# Editing a minibinder against a viral A-type inclusion protein

The target was a protein from Cyclobacteriaceae annotated as a viral A-type inclusion protein, or possibly one domain of it. The site comprised two helical stretches and an adjoining loop, and offered methionines and aromatic rings alongside several acidic side chains.

Target sequence: MKSLIYTFILSASLILASCGPNLSKQNKELRDQVIAVHDEVMPKMGQLKALEKEAQQKAEELLLQDSTQTEQVQALQGLAVELDQAYEGMFVWMRQYETEDGERTPEEVKVYLEDQMVKVTQVNEQIKGALSKADSLLKNQ

Starting binder, 68 residues: GLIEKIKEYLESRDQSIFRVLSLEIVAKYPDFAEKNPELGKAIEALMNVYSDEDKAYDIVSEIYKLLQ

The predicted pose of the binder on its target:
């Protein structure tokens, strides 16, 4: 009957209205987690640029020594691009990340931070992937 | 604001403050670099020494001077 539906809707509304203090704490914790994912790879930013330059230099040296080493040169050039993209990806993420809640409700902040967790994790994985590829390609050169 | 966070970090070396201010500095990077190339260069240098507390401190101090 309709009265049971109204009771359920009212109960759900009261739960949402009373979640503010707990949600505020959850949002603080989630924001700390987003920052931790960012911080994990920040010490590697200089390494990304250094390895990009090394990959570019080795590709140039190989091309000058033997212009027929096309696959090796292309792999090193691709690595340099990947390292640069990972570096710039962190700048892009940091420029759009908002450190304050602004006019968002606590529920909107949670949705925002969940989305930002996905984005920062993608950048974190991109950086780790580029570094792993560099270790493979440059260690054996 | 940002200037007050920078002052607080420079006085305390509190790394939790550093994490927040570094994000806020980088968020302003396009505007800062456009108006002052030396400021843009300092922000890039900060990124490259993020885990070296002494070097990061010196660069944040330079950023503070450049913002004056």
């Amino acid at each position: 009957m309709k009265s049971l539906i109204y009771t359920f809707i009212l109960s759900a509304s009261l739960i949402l209205a009373s979640c503010g203090p707990n949600l505020s704490k959850q949002n603080k914790e989630l924001r700390d987690q987003v920052i931790a994912v960012h911080d994990e790879v920040m010490p590697k930013m200089g390494q990304l640029k250094a390895l990009e330059k090394e990959a570019q230099q080795k590709a140039e040296e190989l091309l000058l020594q033997d212009s027929t080493q096309t696959e090796q040169v292309q792999a090193l050039q691709g690595l340099a691009v990947e390292l640069d993209q990972a570096y710039e990806g962190m700048f892009v993420w940091m420029r759009q990340y908002e450190t304050e809640d602004g006019e968002r409700t606590p529920e909107e902040v949670k949705v925002y931070l969940e989305d930002q967790m996905v984005k920062v994790t993608q950048v974190n994985e991109q950086i780790k992937g580029a570094l792993s590829k560099a270790d493979s390609l440059l260690k054996n050169q | 604001g940002l200037i007050e966070k920078i002052k607080e970090y420079l006085e305390s070396r509190d790394q939790s403050i550093f994490r927040v201010l570094s994000l806020e500095i980088v968020a302003k990077y396009p505007d800062f670099a456009e108006k002052n190339p030396e400021l843009g260069k300092a922000i890039e240098a900060l990124m490259n020494v993020y885990s070296d507390e002494d070097k990061a401190y010196d660069i944040v101090s330079e950023i503070y001077k450049l913002l004056q």

The binder initially met the target through its second and third helices and the loop after them. Each design was made by editing the incumbent, the best design so far, and was then compared with it. All structures and changes in binding described here were predicted by computation, and none was observed experimentally.

## M47A

Met47, in the binder's third helix, lay against the target's Met42, Phe91 and Met94. Shortening it to alanine was computed to be unfavorable, and the starting binder remained the incumbent. The design could not be placed reliably on the target, plausibly because a methyl group could not cover the hydrophobic surface that methionine had reached.

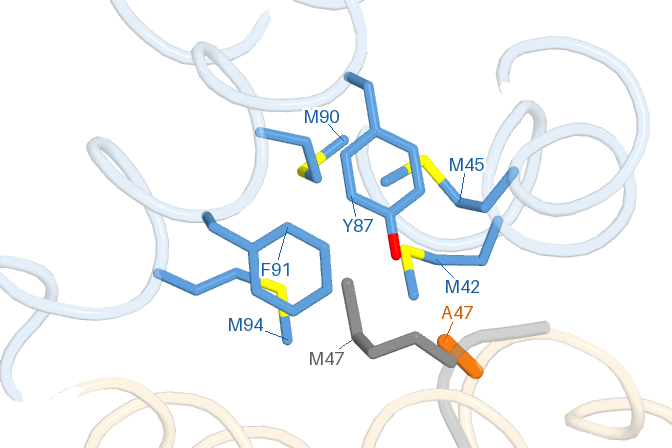
M47A near target Met42, Phe91 and Met94, with the old side chain in gray, the new one in orange and target residues in blue. Only one of the repeated predictions is pictured each time, with dashes for its possible hydrogen bonds; some don't hold up in repeat predictions, and the text doesn't count them.

## P30L

Leucine replaced Pro30, which sat in the binder's second helix and rested on the target's Arg95. Predicted binding was stronger, and the design became the incumbent. Leu30 only grazed that arginine, so direct contact did not explain the gain. Removing proline, which lacks a backbone amide hydrogen, may have steadied the helix.

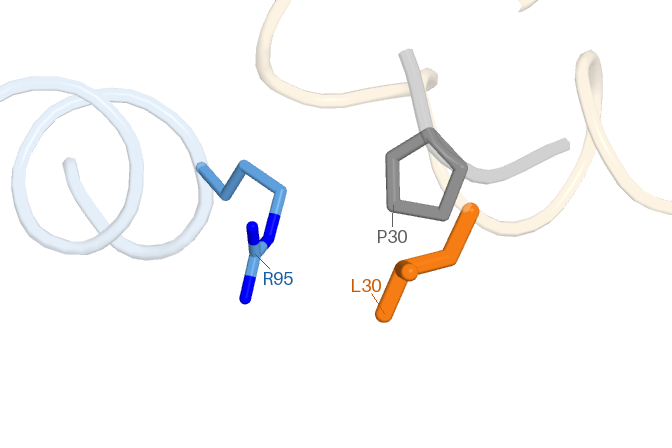
P30L beside target Arg95.

## A27W

Ala27, in the binder's second helix, lightly touched the target's Met94 and Arg95 and was changed to tryptophan. The edit was predicted to impair binding severely and was dropped. No dependable bound arrangement emerged. Where even a methyl group reached the target, there was probably no room for an indole ring.

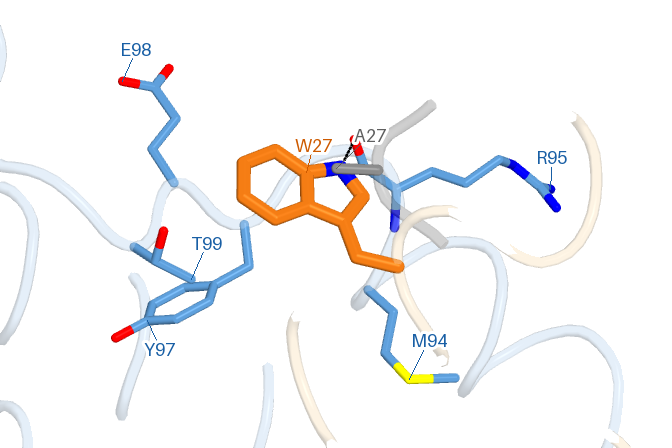
A27W with target Met94, Arg95 and Tyr97.

## M47W

The binder's Met47, in contact with the target's Met42, Phe91 and Met94, was next enlarged to tryptophan. This design was predicted to bind more tightly, making P30L+M47W the incumbent.

Trp47 lay against the target's Met42, Met45 and Phe91, and the binder shifted. Binder Arg19 traded its salt bridge with target Asp39 for one with Asp32 and also met Ile35. Binder Lys5 paired with target Glu100, while binder Leu23 left target Met94 and Thr99. Taken with M47A, the result suggested that this patch suited a large hydrophobic side chain, although the rearranged salt bridges may also have contributed.

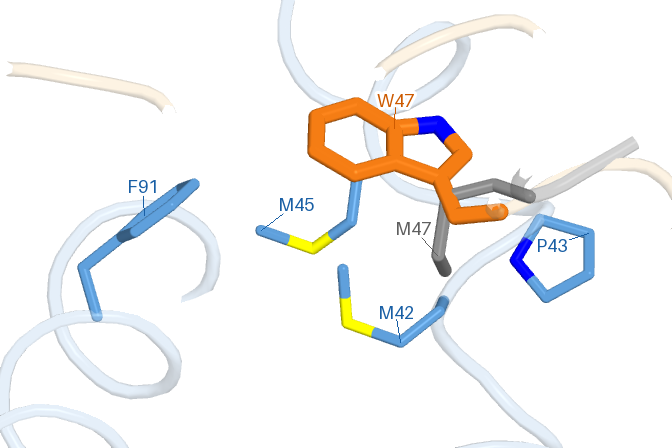
M47W among target Met42, Met45 and Phe91, with the old binder superimposed on the new pose.

## S22K

Ser22, in the binder's second helix, had no persistent contact with the target. With lysine there, predicted binding was weaker, and the incumbent stood. The lysine found no steady partner either. Binder Val26 and Tyr50 both lost target Met42, and binder Leu23 exchanged target Trp93 for Met94, so the cost may have come from looser packing elsewhere.

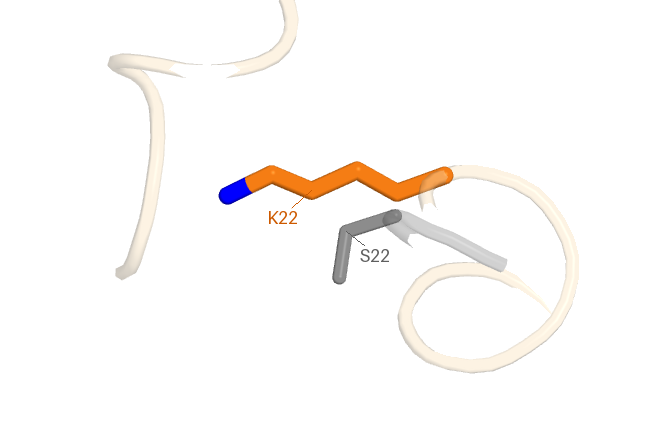
S22K, with no target residue near enough to be drawn.

## V20Q

Glutamine replaced the binder's Val20, a second-helix residue resting on Thr99 in the target's loop. The edit was computed to be strongly unfavorable and was not kept. Gln20 still touched that threonine, leaving the loss unexplained by contacts. One possibility was that a branched, nonpolar side chain fitted there better than a flexible, polar one.

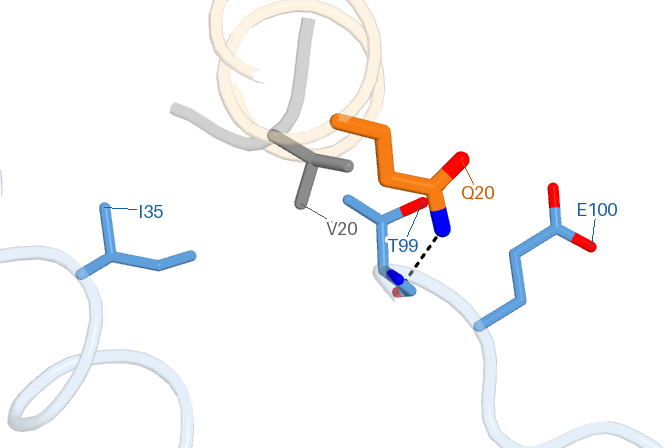
V20Q with target Ile35, Thr99 and Glu100.

## R19N

Arg19, in the binder's second helix, formed a salt bridge with the target's Asp32 and leaned on its Ile35. With asparagine substituted, the design was predicted to bind far more weakly, so arginine stayed.

Asn19 hydrogen-bonded to target Asp39 instead, while binder Val26, Ala27 and Tyr29 lost target Met42, Met94 and Phe91, respectively. A short, neutral amide apparently could not replace the reach and charge of arginine along this acidic helix.

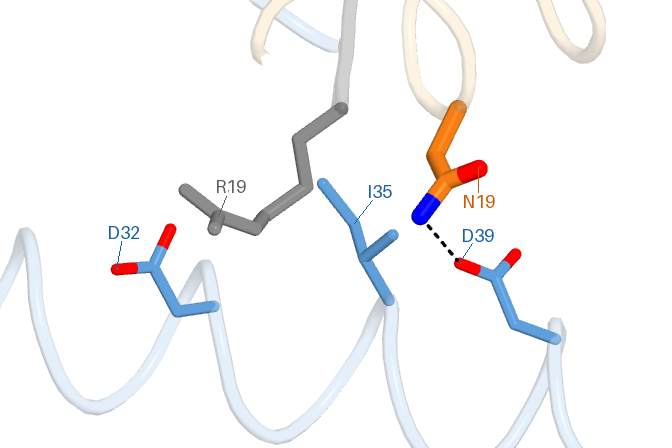
R19N with target Asp32, Ile35 and Asp39.

## E24R+A27Q+L30K

Three residues of the binder's second helix changed together. Glu24, hydrogen-bonded to target Thr99 and close to the like charge of Glu100, became arginine. Ala27, against target Met94, became glutamine, and Leu30, by now against target Phe91, became lysine. Predicted binding was much weaker, and none of the edits was retained.

Arg24 only brushed target Thr99 and Glu100, and Lys30 had no stable contact. Gln27 hydrogen-bonded to the backbone of target Met94 and Tyr97. The binder shifted, losing salt bridges to target Asp32 and Glu100 while gaining one to Asp39. The new polar bonds seemingly did not repay the losses, but this design could not assign the blame to one edit.

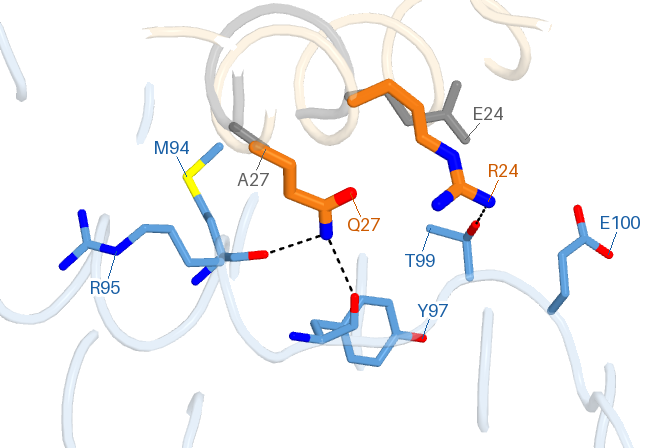
A27Q and E24R with target Met94, Tyr97, Thr99 and Glu100, the old binder superimposed on the new pose.

## E24M+W47M+Y50A

Methionine replaced both binder Glu24, which hydrogen-bonded to target Thr99, and binder Trp47, which covered target Met42, Met45 and Phe91. Alanine replaced Tyr50, a binder loop residue lying on target Asp39 and Met42. The combination was predicted to impair binding greatly and was discarded. No trustworthy complex was obtained. Removing a hydrogen bond and two aromatic rings at once probably stripped too much from the interface.

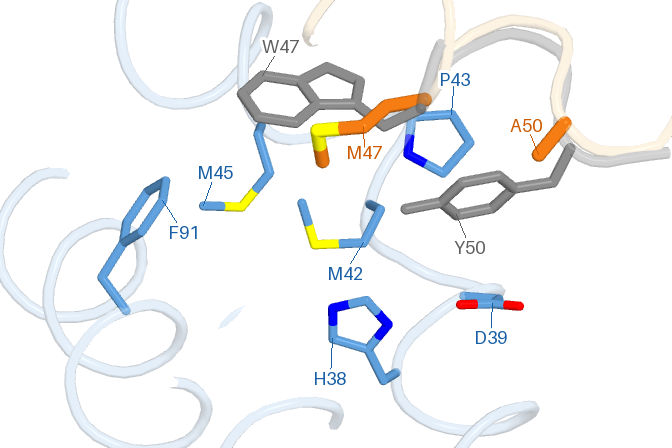
W47M and Y50A near target Asp39, Met42, Met45 and Phe91, with the variant superimposed on the earlier design's pose.

## Y29I

Tyr29, in the binder's second helix, contacted the target's Phe91 and was changed to isoleucine. The edit was computed to be highly unfavorable, and the incumbent was unchanged. The binder's position became uncertain, so new contacts could not be read. A shorter, branched side chain may have been unable to reproduce the contact between two aromatic residues.

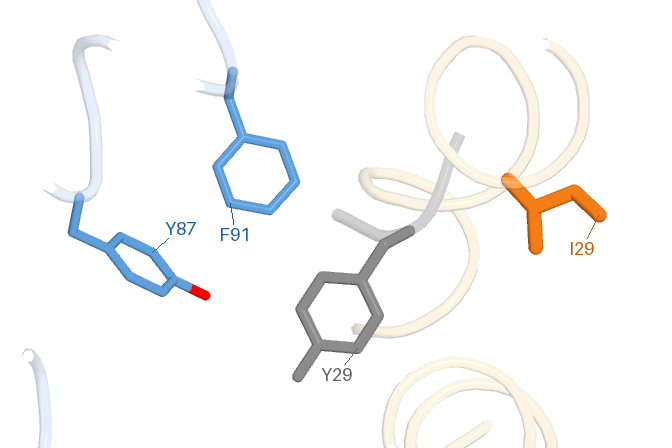
Y29I near target Tyr87 and Phe91, with the variant superimposed on the earlier design's pose.

## E24R

The binder's Glu24, hydrogen-bonded to target Thr99 and near target Glu100, was changed to arginine on its own. The design was predicted to bind much more weakly and was set aside. It yielded no reliable bound structure. Reversing the charge could in principle have turned repulsion into attraction, but glutamate's fit against the threonine probably mattered more.

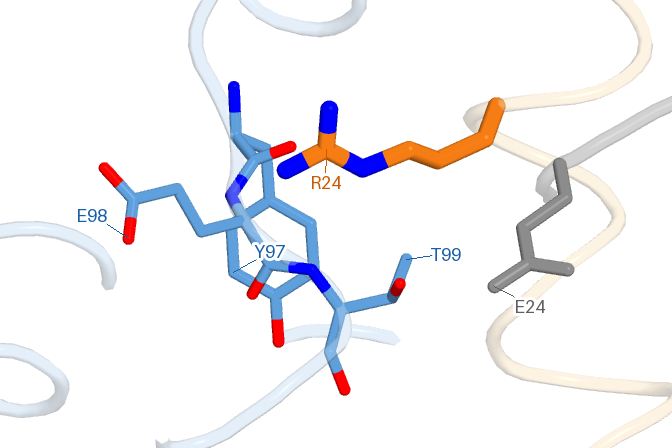
E24R with target Tyr97, Glu98 and Thr99.

## Y29L

Leucine was substituted for the binder's Tyr29, the neighbor of target Phe91. Predicted binding was far weaker, and tyrosine was retained. Leu29 made no lasting contact with the target. Binder Asp31 gained a salt bridge to target Arg95, but binder Arg19, Leu23 and Val26 lost their respective interactions with target Asp32 (a salt bridge), Trp93 and Met42. Together with Y29I, this implied that hydrophobicity alone was insufficient and that the ring or reach of tyrosine mattered.

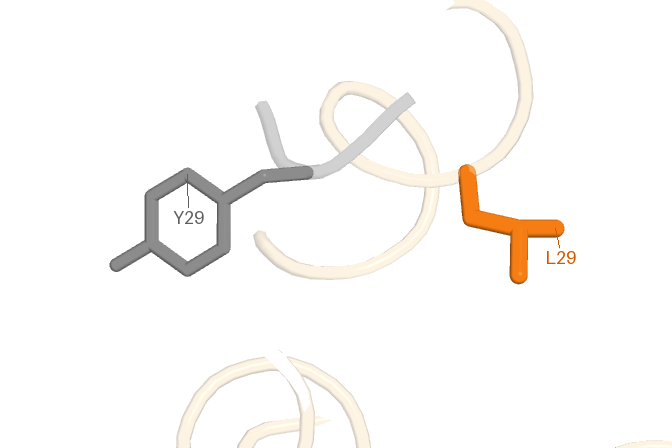
Y29L, with the old binder superimposed on the new pose and no target residue near enough to be drawn.

## V20Q+W47M+Y50G

Binder Val20, on target Thr99, became glutamine. Binder Trp47, on target Met42, Met45 and Phe91, returned to methionine, and binder Tyr50, on target Asp39 and Met42, became glycine. The set was computed to be unfavorable and was not adopted.

Gln20 hydrogen-bonded to the backbone of target Thr99, Met47 kept target Met42 and Phe91 but missed Met45, and Gly50 had no steady partner. Reduced packing was a likely cost. The penalty was nevertheless milder than for V20Q alone, suggesting that an edit's effect depended on its companions.

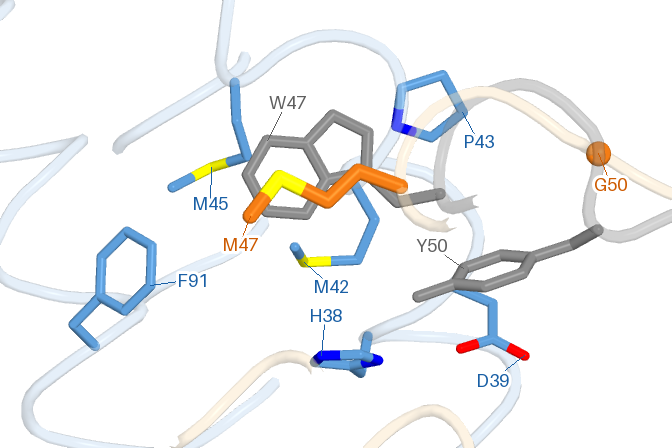
W47M and Y50G with target Asp39, Met42, Met45 and Phe91.

## V26D

Val26, in the binder's second helix, lay against the target's Met42 and Met94 and was changed to aspartate. The edit was predicted to improve binding and joined P30L+M47W in the incumbent. Asp26 touched the same methionines. A carboxylate beside nonpolar groups usually pays for shedding water, and the contacts did not explain the gain. Target His38 was a possible polar partner nearby, although no hydrogen bond to it appeared in this design.

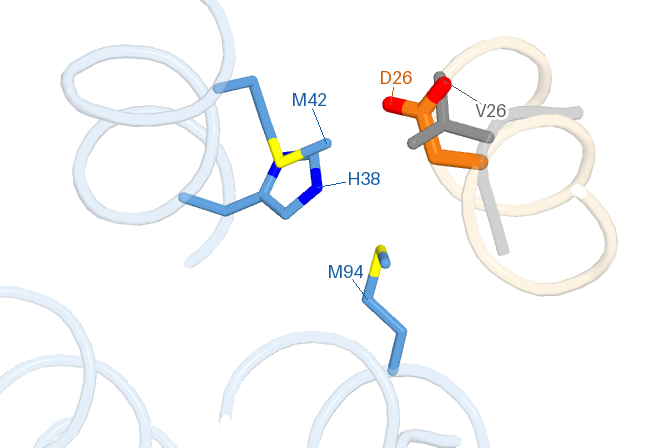
V26D with target His38, Met42 and Met94.

## V20I+S22K+N48Q

Binder Val20, against target Thr99, became isoleucine, and binder Ser22, without a regular partner, became lysine. Asn48, in the binder's third helix and just within reach of target Pro43, became glutamine. The design was predicted to bind more tightly, and all three edits passed into the incumbent.

Ile20 stayed on target Thr99, Lys22 formed a salt bridge with target Asp39, and Gln48 rested on target Pro43 and hydrogen-bonded to its backbone. Target His38 gained a hydrogen bond from binder Asp26 and contact with binder Tyr50. Any of these could have helped, so no single edit earned the credit. S22K had been computed to be unfavorable earlier, and its new salt bridge may have depended on Asp26 or on the accompanying edits.

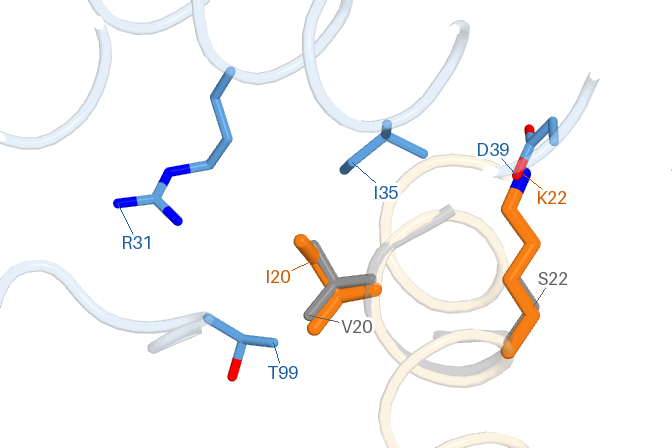
V20I and S22K with target Arg31, Ile35, Asp39 and Thr99.

## Y50R

Arginine replaced Tyr50 in the binder's loop, where the tyrosine touched target His38, Asp39 and Met42. Predicted binding was essentially unchanged, and the incumbent was kept. Arg50 merely skimmed target Pro43, and binder Asp26 lost its hydrogen bond to target His38 and approached the like charge of Asp39. The contacts did not reveal why these changes were tolerated.

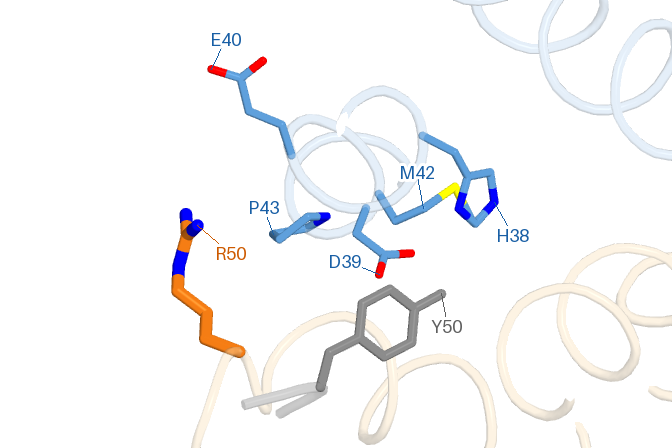
Y50R with target His38, Asp39, Met42 and Pro43.

## V20I+S22K+V26D+P30L+M47W+N48Q

The best design overall carried these six edits. It was predicted to bind far more tightly than the starting binder, and its interface was modelled with confidence.

Final sequence: GLIEKIKEYLESRDQSIFRILKLEIDAKYLDFAEKNPELGKAIEALWQVYSDEDKAYDIVSEIYKLLQ

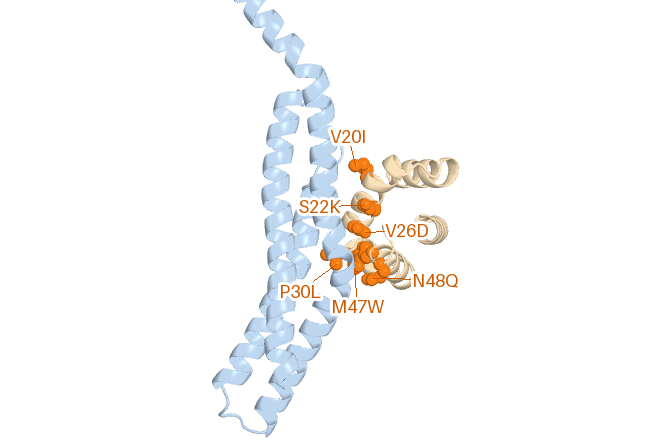
The whole final complex, with the target in pale blue, the binder in pale orange and side chains that differ from the start as orange spheres.

The predictions favored a binder that covered the target's methionines and Phe91 with aromatic residues: tryptophan at binder position 47 and tyrosine at 29. Around them, binder Leu30 met target Tyr87 and Phe91, and the small Ala27 fitted against target Met94. Binder Leu23, never edited, contacted target Ile35, His38, Trp93 and Tyr97.

Along the target's acidic helix, the predictions favored a long, positive side chain at binder position 19, reaching target Asp32. At the target's loop, they favored a hydrogen-bonding glutamate at binder position 24 and a branched, nonpolar residue at 20, both on target Thr99. Aspartate was preferred to valine at binder position 26, whereas Ile20, Lys22 and Gln48 were supported only as a group, and position 50 accepted tyrosine or arginine.

The binder changes to avoid, on these predictions, were a smaller residue at 47, a bulky ring at 27, an aliphatic residue at 29, a short neutral one at 19, glutamine at 20 and charge reversal at 24.